Client: The target is an alpha-L-iduronidase-like protein from Clupeocephala: MDLCQSHLMAQTLKAALPVPSVLLVHVCAQSKEVPDQVNGVRFITITKGQVLIIWKDHCIGTKCIKTYEVEFSKDETAFQRINQRETIFTYYTYSPESLEVSGYYRVRAVDYWGRNGEYSVTEKYSENW

The starting nanobody, numbered sequentially along its chain, is: QVQLVESGGGVVQAGGSLRLSCAASGSFSDSPLEAWYRQAPGNVRRLVAAIIDDFSQINYEDSVRGRFTISRDNAENTVSLQMNSLKPEDTAIYYCNVLFFSWDGNNAFESWGQGTQVTVSS

Predicted structure:
């Protein structure tokens, strides 16, 4: 059974308040490991030039995620960060003004100590309009 | 686990109306996606209508724009699809799709209904 105590506390407080940093830091202060590699990157097409990116993070116990970093590359030659705000849930809606969303995506977790998990397997999104 | 129960499908003549309903056992609050998809025989499942990020955007497939309206009732945990001016090409199995957070609070996962048949006869 894969349990994430820091995520459990976040769910409880999300119903009443935004995720409380103090409680997450308390739980994650006991983690010895960097964040796990996220997986299961997949896509939901919303409209032309807009895609919802979803992934999974199977944390164990004391890990505290400060943000996920979502990256995009048109041709895998250079990845750029596309989420400018802290992203603490395992989804991101990408809506660039260019409308260019076809390409390659990868995601990693970053904890409150600035330690990075490995990037996910890179997944390709191709618009089908 | 959040379960979705779809209702409101059936047989209707062209030009008629139907209202599909999707009731959830959990809250829609903070859900990033509530959507209706449809699948005609021999075809892939495609988006019909979606509410994205608590009505920051509402999207419709071009063929239903102006005829279908998606709505949400947070008190009843229900997402609905009002379908007016129905055409035979609207015949399909309609599926409710909602993105929920797991018990751990941060992992999003999709939940799908079992589907409800809509048949529009000429």
């Amino acid at each position: 059974m894969d349990l994430c105590q820091s995520h459990l506390m976040a769910q409880t407080l999300k119903a009443a308040l935004p995720v409380p940093s103090v409680l997450l830091v308390h739980v994650c202060a006991q983690s010895k490991e960097v964040p796990d590699q996220v997986n299961g990157v997949r896509f939901i097409t919303i409209t032309k030039g807009q895609v919802l990116i979803i992934w999974k993070d199977h944390c164990i116990g004391t890990k505290c995620i400060k943000t996920y970093e979502v990256e995009f590359s048109k041709d895998e030659t250079a990845f750029q960060r596309i989420n400018q705000r802290e992203t603490i849930f395992t989804y991101y809606t990408y809506s660039p003004e260019s409308l260019e969303v076809s390409g390659y995506y990868r995601v990693r977790a970053v904890d409150y100590w600035g330690r990075n998990g490995e990037y996910s397997v890179t997944e390709k999104y191709s618009e089908n309009w | 686990q959040v379960q979705l129960v779809e209702s409101g499908g059936g047989v209707v003549q062209a030009g008629g109306s139907l209202r599909l309903s999707c009731a959830a056992s959990g809250s829609f609050s903070d859900s990033p996606l509530e959507a209706w998809y449809r699948q005609a025989p021999g075809n892939v499942r495609r988006l019909v209508a979606a509410i994205i990020d608590d009505f920051s955007q509402i999207n419709y497939e071009d063929s239903v724009r102006g005829r279908f309206t998606i709505s949400r009732d947070n008190a009843e945990n229900t997402v609905s699809l009002q379908m007016n001016s129905l055409k035979p090409e609207d015949t399909a199995i309609y599926y409710c799709n909602v993105l929920f957070f797991s018990w751990d609070g941060n992992n999003a996962f999709e939940s799908w209904g079992q589907g409800t048949q809509v048949t529009v006869s000429s």

Consultant: Every structure and every effect on binding here comes from computation, not from experiment.

Client: Should D to W at position 104 be avoided?

Consultant: Not necessarily; it's predicted to be neutral. In CDR3, D104 only grazes target C4, H7 and L8, and the much larger W merely grazes L8. Binder E110 loses its contact with target I44. The starting design remains the current lead.

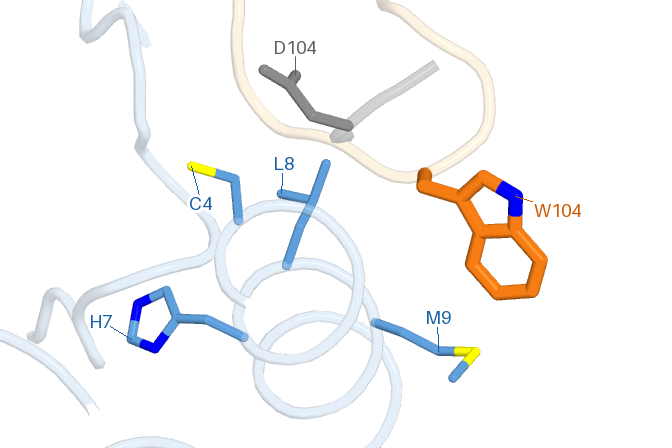
D to W at position 104 near target C4, H7, L8 and M9, with the old side chain gray, the new one orange and target residues blue. Dashes in these pictures mark polar contacts in a single prediction; the text goes by what most predictions agree on, which may be fewer bonds.

Client: Tell me whether N to M at position 106 gains or loses affinity.

Consultant: Neither; predicted affinity is about unchanged, so the lead stays. This CDR3 mutation gives up packing on target F89 and a hydrogen bond to the I88 backbone. It keeps target H7 and both bonds from its own backbone to T90, which may matter more in this pose.

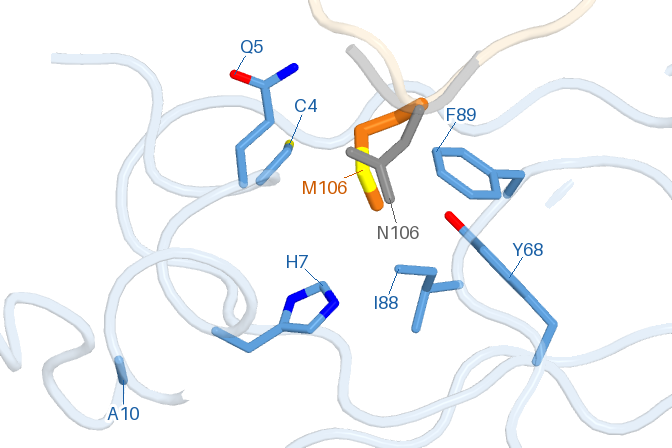
N to M at position 106, with target H7, I88 and F89 among the surrounding residues.

Client: Consider I to K at position 52. Does it raise, lower or preserve binding?

Consultant: It lowers predicted binding. Binder I52, in CDR2, rests against target I46, whereas the K mutant cannot be placed reliably. A charge probably suits this hydrophobic spot poorly, though there are no dependable new contacts to confirm that.

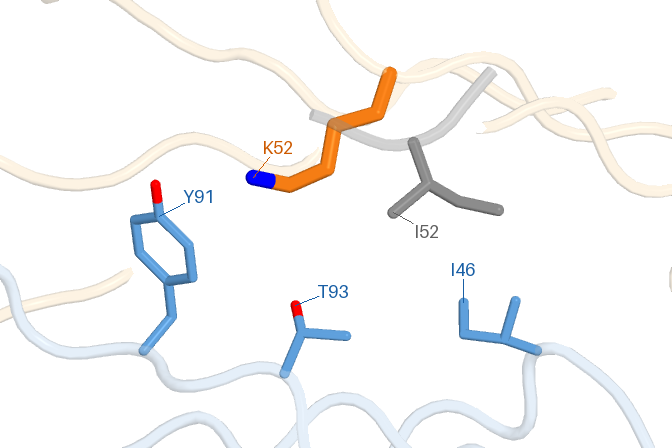
I to K at position 52, laid onto the earlier pose beside target I46, Y91 and T93.

Client: Would Q to M at position 57 be a gain or a loss?

Consultant: Neither one is predicted, and Q stays. In CDR2, Q57 hydrogen-bonds to target Q50, which M only brushes, and binder E110 again leaves target I44. That hydrogen bond appears dispensable.

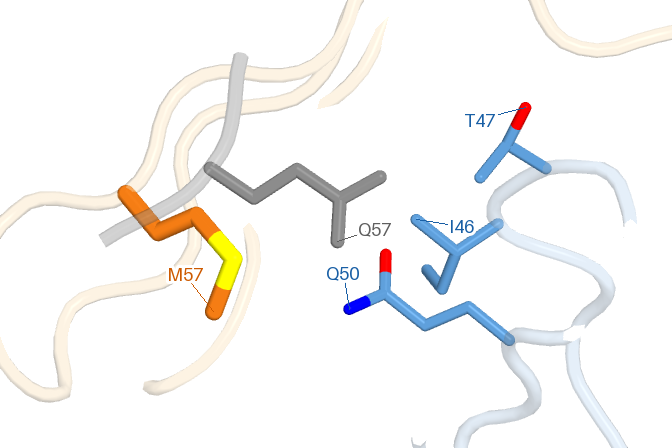
Q to M at position 57 near target I46, T47 and Q50.

Client: Is the mutant with G to N at position 105 stronger or weaker than the current lead?

Consultant: Stronger, by prediction, and it becomes the current lead. The CDR3 backbone bond from G105 to target Q11 disappears, and N makes no lasting contact, but the pose shifts. Binder Y37 now hydrogen-bonds to the target I46 backbone, while binder L47 and I52 meet target T47 and T93, respectively. Binder L33 leaves target I44, and binder N106 loses target H7 and one bond to T90. The benefit seems indirect, perhaps because replacing flexible glycine reshapes the loop.

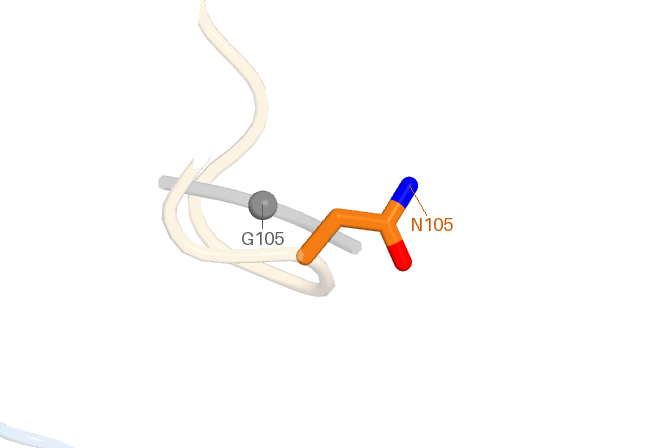
G to N at position 105, with the old binder laid onto the new pose and no target residue close enough to draw.

Client: Would W to Y at position 103 strengthen the binder's grip?

Consultant: No, the modelled grip weakens. In CDR3, W103 lies against target H7, A10 and F89; the smaller, more polar Y lies against Q11 instead. Some contacts form elsewhere, but the newly won ones from binder Y37 and I52 go. Losing hydrophobic contact with target F89 may contribute.

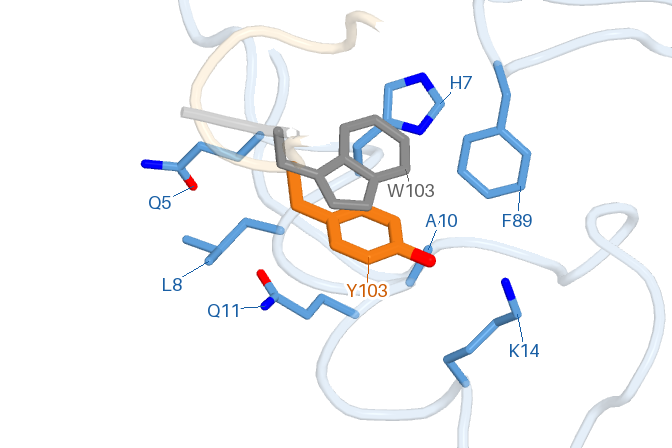
W to Y at position 103, with target H7, A10, Q11 and F89 among its neighbors.

Client: Should N to K at position 106 be avoided?

Consultant: Yes, predicted binding drops. In the current lead, N106 only skims several target residues, including K56, D57 and T90. K reaches target I60, but the pose shifts and the contacts gained by binder Y37, L47 and I52 vanish. Since M was tolerated on the earlier lead, the charge or the changed pose may matter more than length.

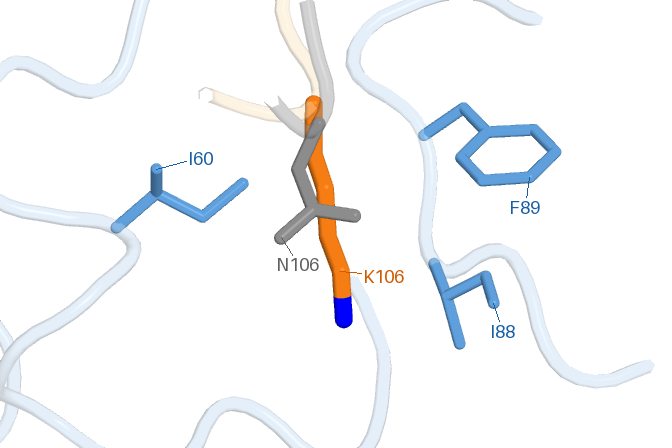
N to K at position 106, with the old binder laid onto the new pose near target I60, I88 and F89.

Client: Tell me whether N to F at position 107 gains or loses affinity.

Consultant: It's predicted to lose affinity. N107, in CDR3, just brushes target R42, and the F mutant has no trustworthy pose. A bulky ring may fit poorly beside that charged residue, but the contacts don't settle the cause.

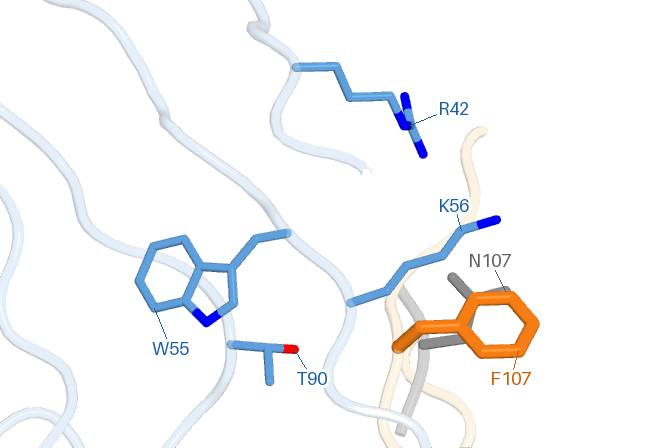
N to F at position 107 near target R42, W55, K56 and T90.

Client: Consider F to Y at position 101. What happens to binding?

Consultant: Predicted binding rises, making this mutant the current lead. In CDR3, F101 packs against target F89 and Y91. Y keeps both, adds packing on T90, and hydrogen-bonds to that residue's backbone and side chain. The extra hydroxyl likely finds polar partners without disturbing the ring's fit.

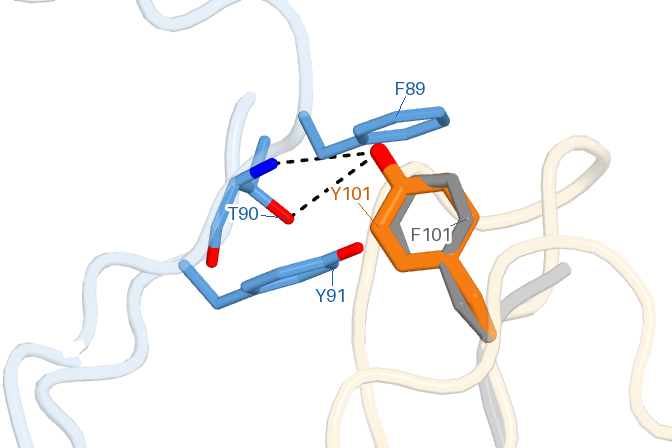
F to Y at position 101 beside target F89, T90 and Y91.

Client: Would E to V at position 110 be a gain or a loss?

Consultant: A large predicted loss. Both residues touch target I44 from CDR3, but with V the pose shifts. Binder D30 loses target F89 and Y91, and binder P32 loses target L52, while binder L33, L47 and L99 find new packing. These exchanges don't readily explain so steep a fall.

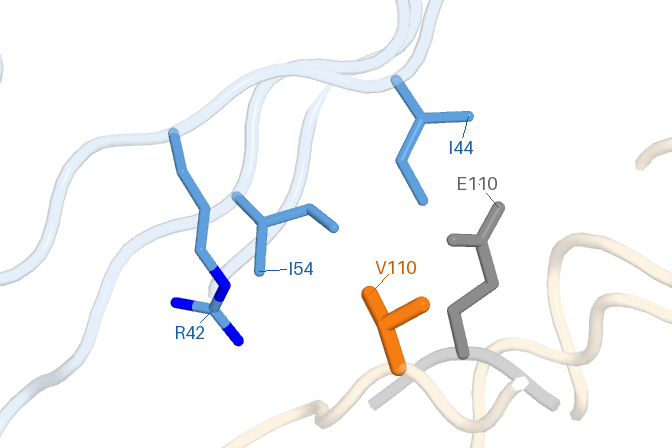
E to V at position 110 near target R42, I44 and I54.

Client: Is the mutant with W to L at position 103 stronger or weaker?

Consultant: It's predicted to be about on par, so W stays. In the current lead W103 packs on target F89, and L does too, although binder D30, D53 and N107 each lose a contact. Y, tried on an earlier lead, lost F89, so keeping that hydrophobic contact may count for more than having a ring.

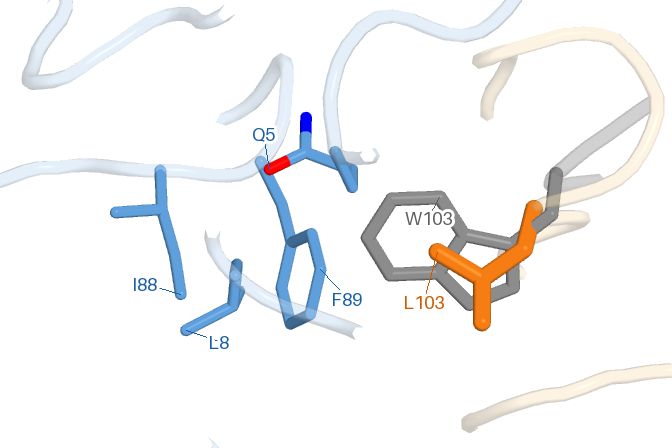
W to L at position 103 near target Q5, L8, I88 and F89.

Client: Would S to T at position 31 strengthen the grip?

Consultant: No, it's expected to weaken it. S31, in CDR1, has only a glancing contact with target Y91, and T has no consistent one. Its binder neighbors suffer: D30 loses target F89 and Y91, and P32 loses target L52. The branched side chain may disturb the loop.

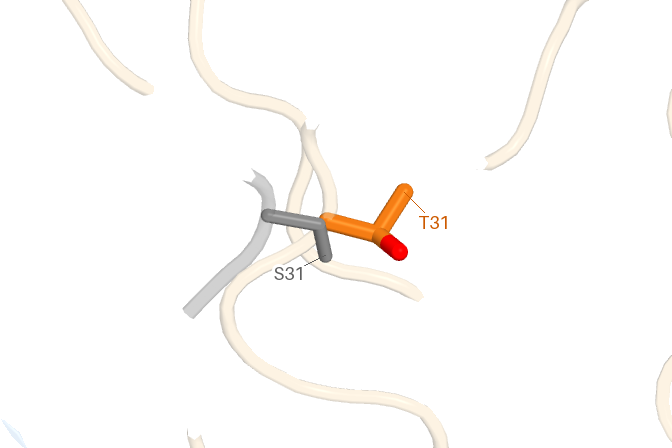
S to T at position 31, with no target residue close enough to draw.

Client: Should L to S at position 33 be avoided?

Consultant: Yes, predicted binding falls sharply. L33, in CDR1, sits against target I46, while S scarcely reaches target L52. Binder W103 picks up target H7, but hydrogen bonds from binder D30 to target Y91 and from binder Y101 to the target T90 backbone are lost. A small polar residue probably leaves this hydrophobic patch uncovered.

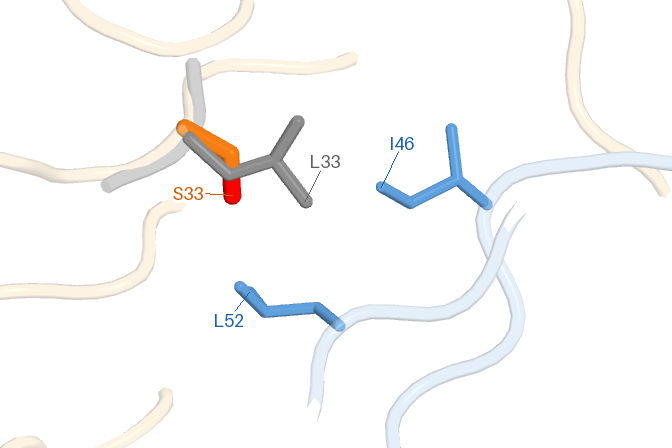
L to S at position 33 beside target I46 and L52.

Client: Tell me whether F to L at position 55 gains or loses affinity.

Consultant: It gains predicted affinity and becomes the current lead. F55, in CDR2, has no stable target contact, whereas L packs against target T93. Binder D53 and D54 gain hydrogen bonds to target Y91 and R85, respectively. Binder L33 takes over target L52 from P32, and binder D30 loses its contacts with target F89 and Y91. The smaller side chain may let CDR2 settle closer.

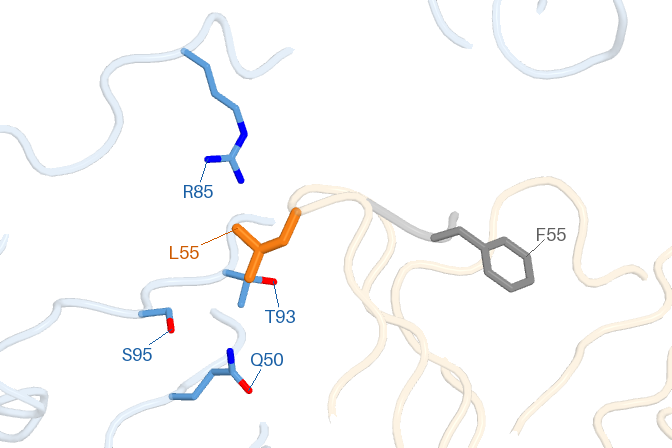
F to L at position 55, with the old binder laid onto the new pose near target Q50, R85, T93 and S95.

Client: Consider P to I at position 32. Does it raise, lower or preserve binding?

Consultant: It lowers modelled binding. Both residues pack on target Y91 from CDR1. Binder L99 gains target I54, but binder L33, D53 and D54 lose contacts with target L52, Y91 and R85, respectively. Proline's rigidity may help hold that arrangement together.

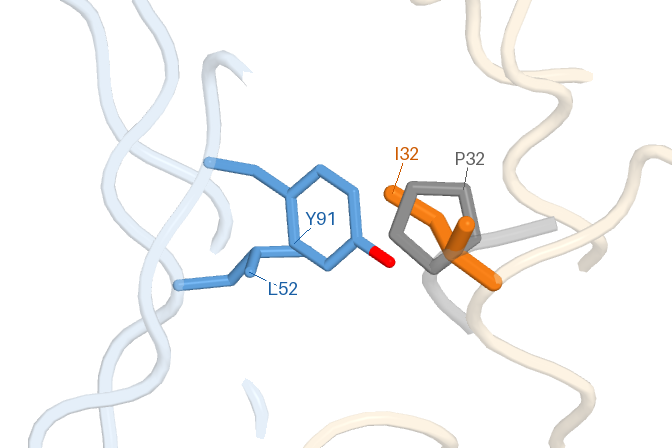
P to I at position 32 beside target L52 and Y91.

Client: Which design comes out best, and what does this target want?

Consultant: The best carries G to N at position 105, F to Y at position 101 and F to L at position 55. It has a confidently modelled interface and is predicted to bind far better than the start: QVQLVESGGGVVQAGGSLRLSCAASGSFSDSPLEAWYRQAPGNVRRLVAAIIDDLSQINYEDSVRGRFTISRDNAENTVSLQMNSLKPEDTAIYYCNVLFYSWDNNNAFESWGQGTQVTVSS

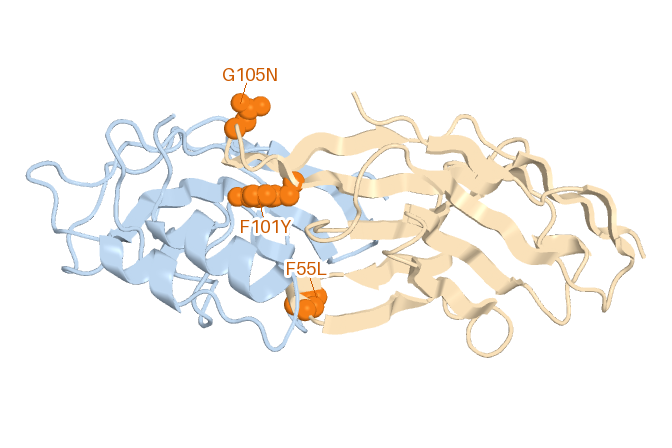
The final complex, with the target pale blue, the binder pale orange and the side chains that differ from the start as orange spheres.

The predictions favor hydrophobic cover for target I44, I46 and L52, supplied by binder L33, I52 and L99. Around target F89, T90 and Y91, they favor binder Y101 for its ring and hydroxyl, P at 32, and W or L at 103. At target T93 they favor binder L55 over F.

Polar contacts complete the modelled interface: binder D54 forms a salt bridge with target R85, binder D53 and N107 hydrogen-bond to target Y91 and R42, and framework Y37 bonds to the target backbone at T45 and I46. Binder N105 appears to help through the pose.

Above all, the predictions argue against S at binder position 33 and V at 110. They also disfavor K at 52 or 106, Y at 103, F at 107, T at 31 and I at 32.